# Editing a minibinder against a Streptomyces regulatory protein

The target is a regulatory protein from Streptomyces, or possibly one domain of it.

Target sequence: MGVRTRHATADLRMRRCAAEFVRRVSARSRLPLDYSVDSLGVVDFIVDEMRGEGREPADAGRVLFELGAYTGEVLVRRVGAVWVEFDPEQRELFGRPVGVRTPDGRLWNPLGKVVRRFETGGRESVRALYREARGLPRPSPPRRPGPVRGR

Starting binder sequence: SDSIADKYGLDKEDRKSVQKLREDLEEDAKEGLFDPNDPEMQKFLESFAKFLKERREMSGGSSAPEIKDLLQ

Structure prediction before any mutation:
Amino acid sequence: MGVRTRHATADLRMRRCAAEFVRRVSARSRLPLDYSVDSLGVVDFIVDEMRGEGREPADAGRVLFELGAYTGEVLVRRVGAVWVEFDPEQRELFGRPVGVRTPDGRLWNPLGKVVRRFETGGRESVRALYREARGLPRPSPPRRPGPVRGR
Amino acid sequence: SDSIADKYGLDKEDRKSVQKLREDLEEDAKEGLFDPNDPEMQKFLESFAKFLKERREMSGGSSAPEIKDLLQ
Repeated sequence: MGVRTRHATADLRMRRCAAEFVRRVSARSRLPLDYSVDSLGVVDFIVDEMRGEGREPADAGRVLFELGAYTGEVLVRRVGAVWVEFDPEQRELFGRPVGVRTPDGRLWNPLGKVVRRFETGGRESVRALYREARGLPRPSPPRRPGPVRGR
Repeated sequence: SDSIADKYGLDKEDRKSVQKLREDLEEDAKEGLFDPNDPEMQKFLESFAKFLKERREMSGGSSAPEIKDLLQ
């Protein structure tokens, strides 16, 4: 492995990806992407908006990756996680090439979480991912308000 | 009634977006992620409401640009 480790390269690449995304969005809007925990609610909002606009094959994929990179950077900054390249077994399990490892050694998949929310709706949440990564009790995902509980 | 939504004159759709984010952040506070009385949550919600207002103004006030156009 030359002068750099595979994980150090992943850290730089994903941090740069998130920073570029934030800079691009900030040039066009005041959307608050400040790497705060609260801003993970904005990530979920963006995904929900993209779902409501319909599928966009190529453009959705790029933005979903960038939202995953942003989400991972929040975990890096707030939980002390580090980016890691997944090995072949982990890639099979997570379906993504990179994720984050928290100080307790657990692996997390922010890229996959964002894509799953885009594909399946509001039961997948990057806020819940953050809570789990911190080691707090897992909240139930928000349910849609008001449906009758019929069969 | 949402005083932040009123302050920025948000339309019906954008009020729902602020309420959704507020409910999410309040759930996090209830679960112990941070102090529910922390003024930083209100400041964040205000920044989000301001974004929603500005998005409507970009489109001339009749419809908002789609989020994908802001993310290009």

All structures and outcomes here are computed, and none has been confirmed by experiment.

## Mutant 1

What do Phe44Lys and Leu52Lys do to the starting binder?

Prediction: They are predicted to be strongly deleterious, so the starting design remains the parent. In helix 3, Phe44 rests against the target's Pro32, Asp38, Ser39 and Val42, while Leu52 only grazes its Phe45. The mutant cannot be placed reliably, perhaps because lysine cannot replace the ring's broad packing surface.

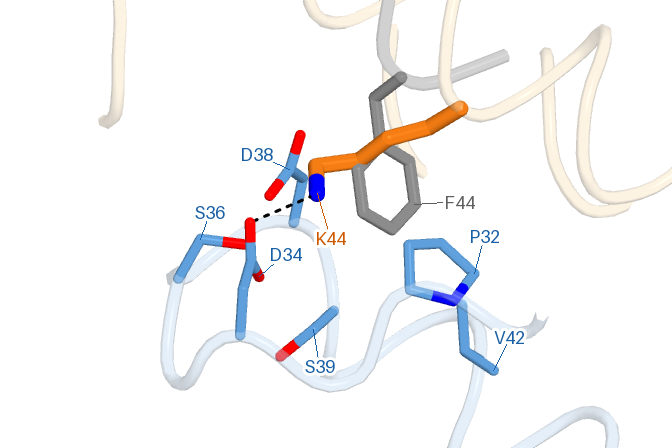
Phe44Lys near target Pro32, Asp38 and Val42, with the old side chain gray, the new one orange and target residues blue. Here and below, any dashes link polar atoms that lie close in one sampled model; a bond that most other predictions lack is treated as absent in the text.

## Mutant 2

How does the parent respond to Leu21Phe, Glu31Arg and Lys50Ile?

Prediction: The mutant comes out far behind and is dropped. Phe21 and Ile50 add contacts with target Val42 and Arg30, respectively, but the binder's Phe48 loses target Pro32 and Val42. Arg31 also gives up a backbone hydrogen bond with target Arg131 and brings a positive charge beside it, a likely source of repulsion.

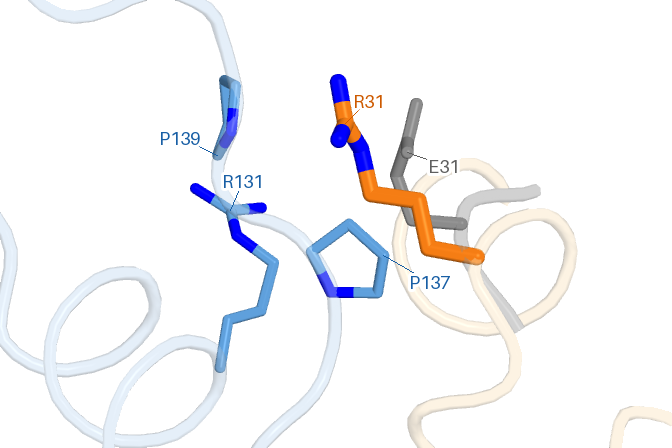
Glu31Arg beside target Arg131, Pro137 and Pro139.

## Mutant 3

What follows from Glu40Gln and Ile67Val?

Prediction: The pair is predicted to impair binding and is not kept. Either residue at position 40 only brushes target Asp38. In helix 4, Ile67 lies against target Glu49, Met50 and Glu53. Valine keeps the backbone hydrogen bond with Glu53 but packs against Glu49 alone, suggesting that it is too short.

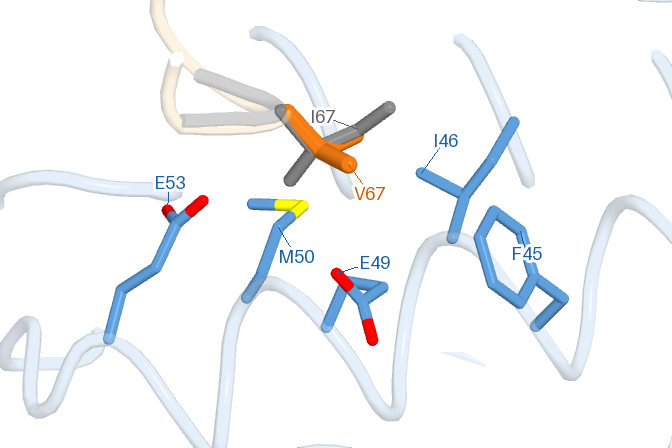
Ile67Val among target Glu49, Met50 and Glu53.

## Mutant 4

What is the effect of Leu21Ala with Leu33Arg?

Prediction: Much weaker binding is predicted, and the parent stands. Alanine in helix 2 loses the leucine's contact with target Gly41. In the following loop, Arg33 trades contacts with target Tyr130 and Arg134 for Leu136 and puts its charge near Arg131. Both lost packing and repulsion may contribute.

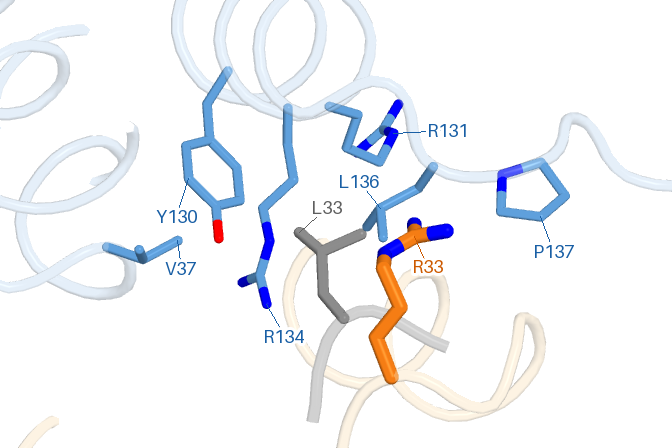
Leu33Arg near target Tyr130, Arg131, Arg134 and Leu136.

## Mutant 5

How do Phe34Ile and Phe48Arg fare?

Prediction: They are predicted to be highly deleterious and are discarded. Phe34 hardly reaches target Asp38, but Phe48 covers the target's nonpolar Pro32, Val42 and Phe45. No dependable complex emerges for the mutant, plausibly because a charged group is costly to bury there.

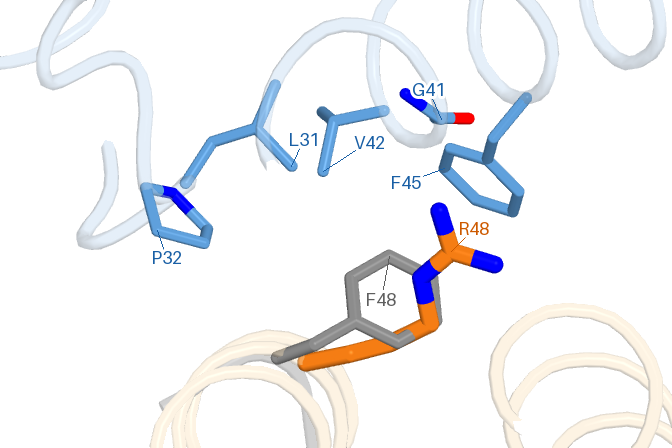
Phe48Arg, laid onto the parent's pose, near target Pro32, Val42 and Phe45.

## Mutant 6

What happens with Ser17Asn and Met41His?

Prediction: This mutant comes out far ahead and becomes the parent. Asn17 settles against target Phe45, which serine only skims. His41 hydrogen-bonds to target Asp38, a carboxylate that methionine scarcely contacts and has no donor for. Elsewhere, the binder's Lys20 and Asp24 gain salt bridges with target Asp48 and Arg131. The credit cannot be divided between the edits.

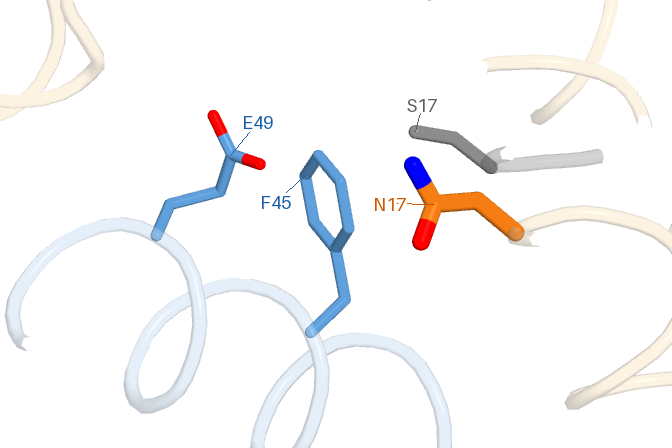
Ser17Asn beside target Phe45 and Glu49.

## Mutant 7

What do Leu21Asn, Ser47Lys and Phe48Ile bring?

Prediction: They are predicted to impair binding severely, leaving mutant 6 as the parent. The original residues meet target Gly41, Pro32 and the Val42/Phe45 patch, respectively. The mutant has no trustworthy bound arrangement, so any explanation is tentative, but it removes a leucine and an aromatic ring from the interface at once.

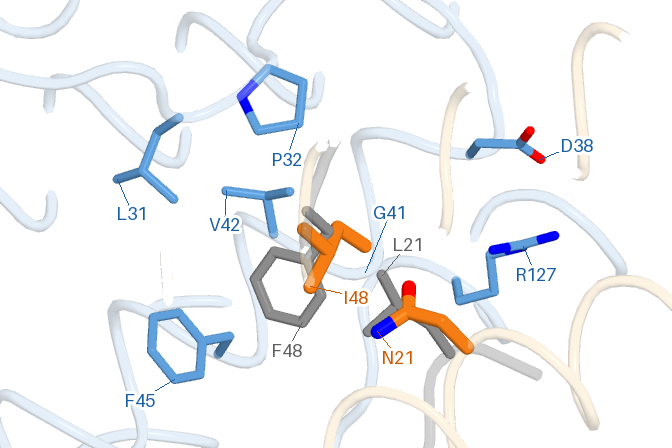
Phe48Ile and Leu21Asn near target Pro32, Gly41, Val42 and Phe45.

## Mutant 8

How does the parent take Leu33Val, Phe34Thr and Phe44Tyr?

Prediction: The set is predicted to be beneficial and is carried forward. Tyr44 keeps the phenylalanine's packing and adds a hydrogen bond to the backbone of target Pro32, presumably through its hydroxyl. Val33 nestles against target Tyr130, Arg131 and Leu136, where the parent's leucine meets Arg131 and Arg134. Thr34 makes a new contact with target Val37. Any of the three could account for the gain.

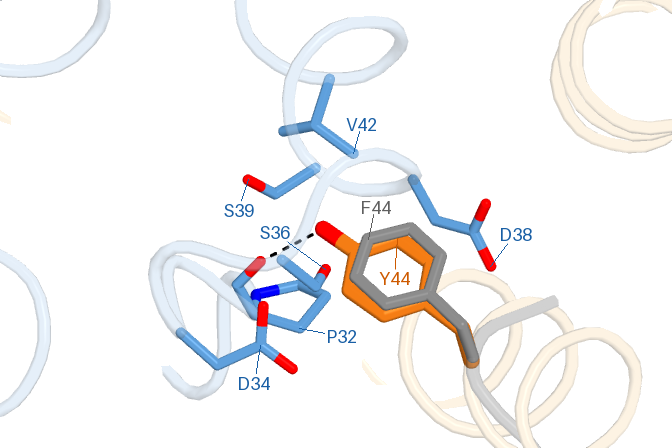
Phe44Tyr among target Pro32, Asp34, Asp38, Ser39 and Val42.

## Mutant 9

What comes of Glu27Thr, Phe48His and Leu71Phe?

Prediction: The mutant is predicted to bind far more weakly, so mutant 8 remains the parent. Thr27 forfeits a salt bridge with target Arg127, and the smaller, more polar His48 keeps target Phe45 but loses Val42. Phe71 still meets target Phe21 and Val25 but exchanges Val63 for Ile46. The hydrogen bond from the binder's Tyr44 also disappears, so several losses may add up.

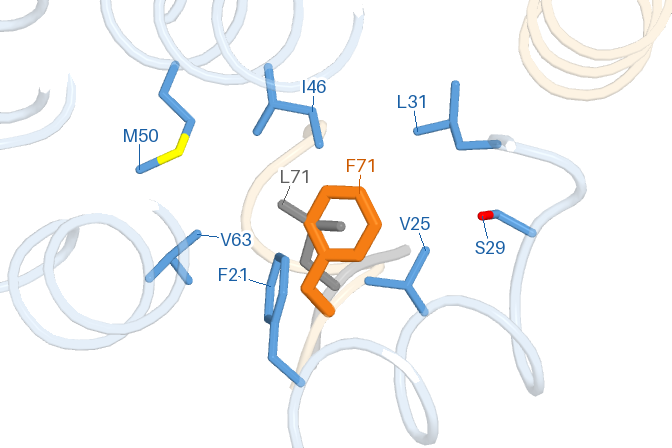
Leu71Phe among target Phe21, Val25, Ile46 and Val63.

## Mutant 10

What results from Asp24Ser, Arg55Glu and Lys68Arg?

Prediction: The combination is predicted to be neutral and is not adopted. Ser24 replaces a salt bridge to target Arg127 with a hydrogen bond, and Glu55 loses the bridge to target Glu49. Arg68 no longer crowds the target's Arg55 and gains a backbone hydrogen bond with its Glu53, while the binder's Lys20 pairs with target Asp48. Gains and losses may cancel.

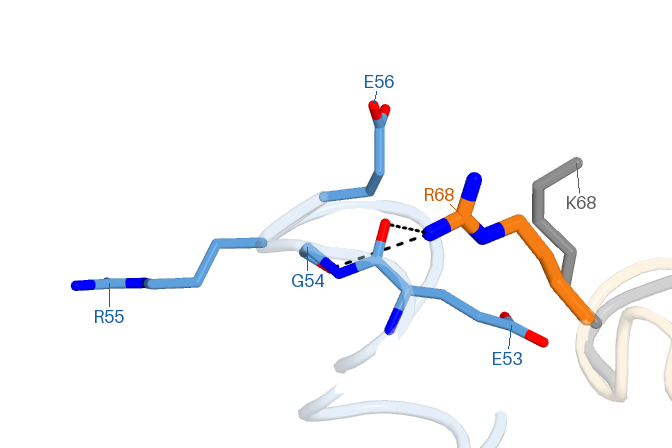
Lys68Arg near target Glu53, Arg55 and Glu56.

## Mutant 11

Where do Leu21Val, Asp28Phe and Phe51Met leave the design?

Prediction: It falls far behind the parent and is set aside. Val21 still touches target Gly41. Phe28 spreads over target Val37, Arg127, Tyr130 and Arg131, but the salt bridges from binder positions 27 and 28 to Arg127 vanish. Met51 keeps target Arg30 and Leu31 while losing Ser29 and Phe45. The added packing apparently cannot offset these losses.

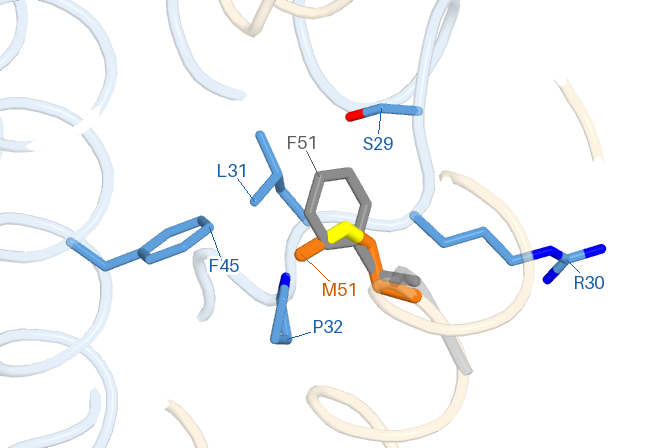
Phe51Met beside target Ser29, Arg30, Leu31 and Phe45.

## Mutant 12

What changes with Asp28Gln, Phe51Val and Glu66Arg?

Prediction: A large impairment of binding is predicted, and the parent is retained. Gln28 offers target Arg127 a hydrogen bond in place of a salt bridge. Val51, like methionine, misses target Ser29 and Phe45. Arg66 removes a like-charge pairing with target Glu53 but makes little contact with it. This mutant and the previous one suggest that Asp28, Phe51 or both matter.

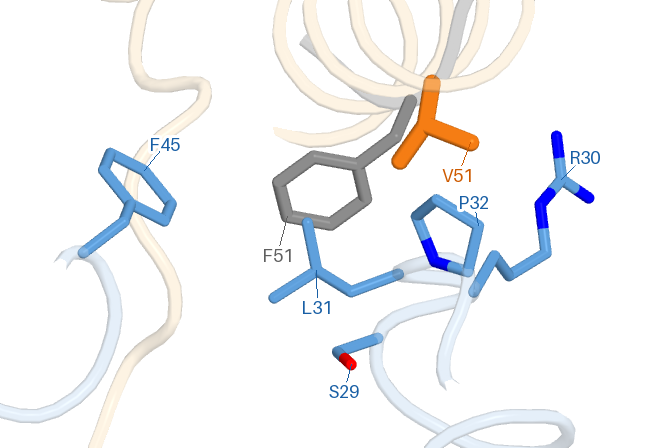
Phe51Val near target Ser29, Arg30, Leu31 and Phe45.

## Mutant 13

How do Val33Ile and Phe48Gly compare with the parent?

Prediction: They are predicted to be deleterious and go no further. Ile33 loses target Tyr130, and Gly48 has no side chain to cover target Val42 and Phe45. The binder's Asn17 shifts from target Phe45 to a hydrogen bond with Glu49. The contacts do not establish why this loss is milder than those of the earlier mutants at position 48.

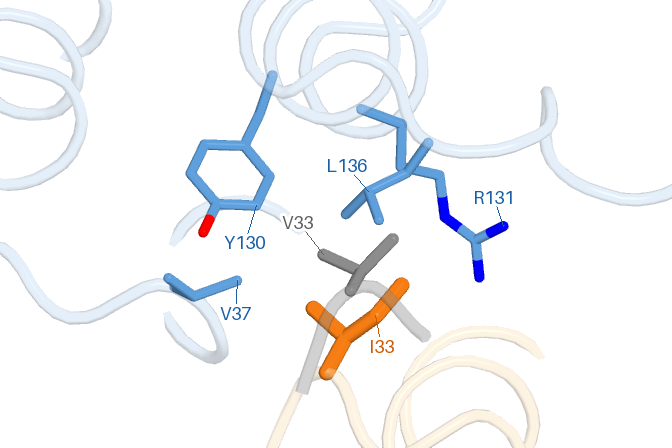
Val33Ile among target Val37, Tyr130, Arg131 and Leu136.

## Mutant 14

What is the result of Phe48Tyr, Glu54Ile and Ile67Trp?

Prediction: The mutant comes out behind, and the parent is unchanged. Tyr48 trades target Phe45 for Pro32, and Ile54 loses a salt bridge with target Arg30. Trp67 reaches target Leu31, Phe45 and Ile46 but leaves Met50. Its bulk may displace its neighbours, since binder Phe51 loses target Phe45 and binder Arg55 loses target Glu49.

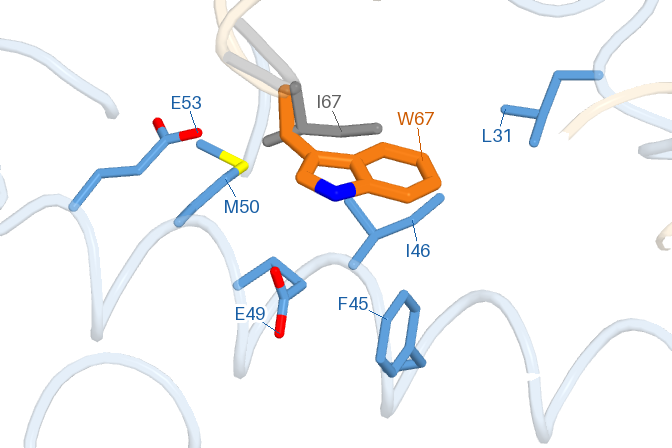
Ile67Trp among target Leu31, Phe45, Ile46, Glu49 and Met50.

## Mutant 15

What do Tyr44His and Leu52Ile do?

Prediction: Together they are predicted to be neutral, so mutant 8 stays the parent. His44 loses packing with target Ser39 and Val42 and the hydrogen bond to Pro32, but forms hydrogen bonds with Asp34 and Asp38. Ile52 makes firmer contact with target Phe45. These gains seem to compensate, suggesting that position 44 accepts different rings that can donate a hydrogen bond.

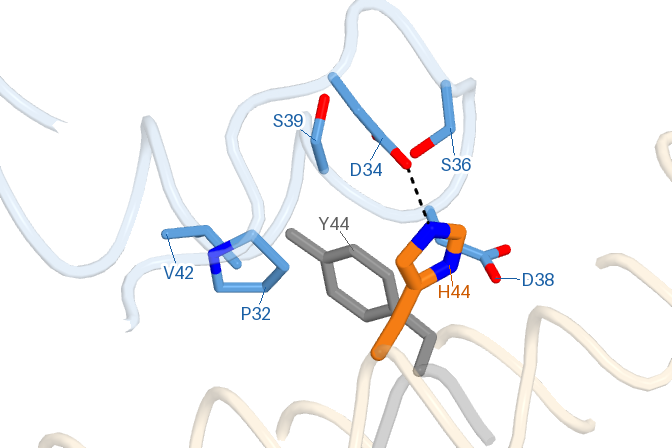
Tyr44His near target Pro32, Asp34, Asp38 and Val42.

## Mutant 16

How does the design fare with Lys30Arg, Glu66Pro and Lys68Phe?

Prediction: It is predicted to bind more tightly, and the edits are kept. Binder position 30 makes no lasting contact either way. Pro66 still touches target Glu53, without the like charge. Phe68 removes a positive charge beside target Arg55, lies against Met50, Arg55, Asp59 and Val63, and gains a backbone hydrogen bond with Glu53. Less repulsion and more packing probably both help, though no edit is isolated.

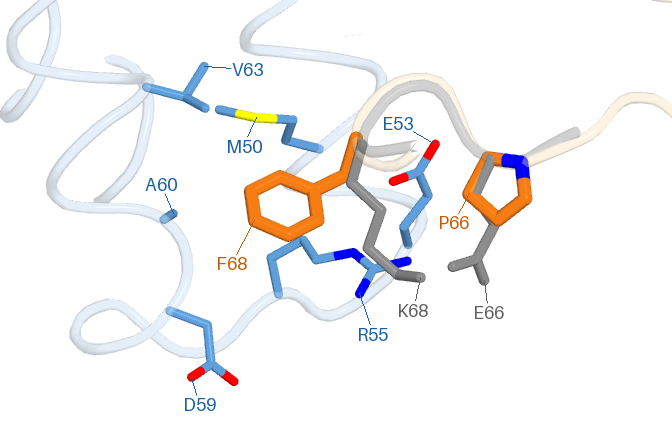
Lys68Phe and Glu66Pro near target Met50, Glu53, Arg55, Asp59 and Val63.

## The resulting design

Mutant 16 is the best design, with a confidently modelled interface, and comes out far ahead of the start in the prediction. It carries Ser17Asn, Lys30Arg, Leu33Val, Phe34Thr, Met41His, Phe44Tyr, Glu66Pro and Lys68Phe.

Final binder sequence: SDSIADKYGLDKEDRKNVQKLREDLEEDAREGVTDPNDPEHQKYLESFAKFLKERREMSGGSSAPPIFDLLQ

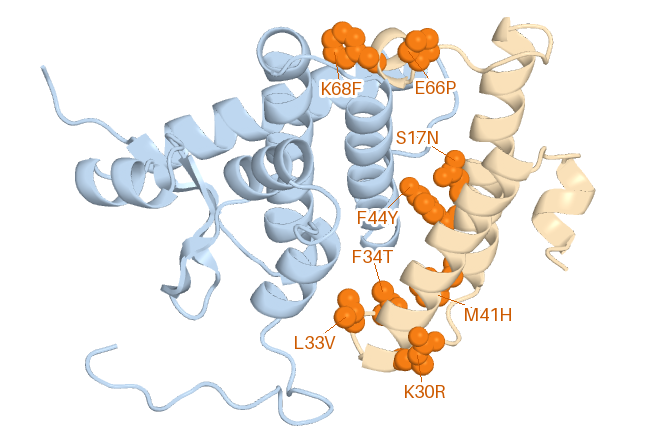
The final complex, with the target pale blue, the binder pale orange and side chains that differ from the start as orange spheres.

## What does this target want from a binder?

Because every mutant combines edits, these preferences are inferred. The predictions favor an aromatic face on binder helix 3: Phe48 over target Val42 and Phe45, Phe51 against target Ser29 to Leu31, and tyrosine or possibly histidine at 44. Nearby, His41 supplies a hydrogen bond to target Asp38.

On helix 2 and the next loop, they favor Asn17 against target Phe45, Leu21 against target Gly41, and acidic residues at 27 and 28 facing target Arg127, with aspartate or perhaps serine at 24. Compact Val33 and Thr34 suit the target surface around Val37 and Tyr130. Toward the binder's C-terminus, they favor Pro66 followed by nonpolar Ile67, Phe68 and Leu71, covering target Met50, Val63, Phe21 and Val25.

The predictions disfavor positive charge at binder positions 31 and 33 near target Arg131, lysine at 44, and the smaller or bulkier residues tried at 67. Every mutant that replaces the binder's Leu21, Asp28, Phe48 or Phe51 comes out behind.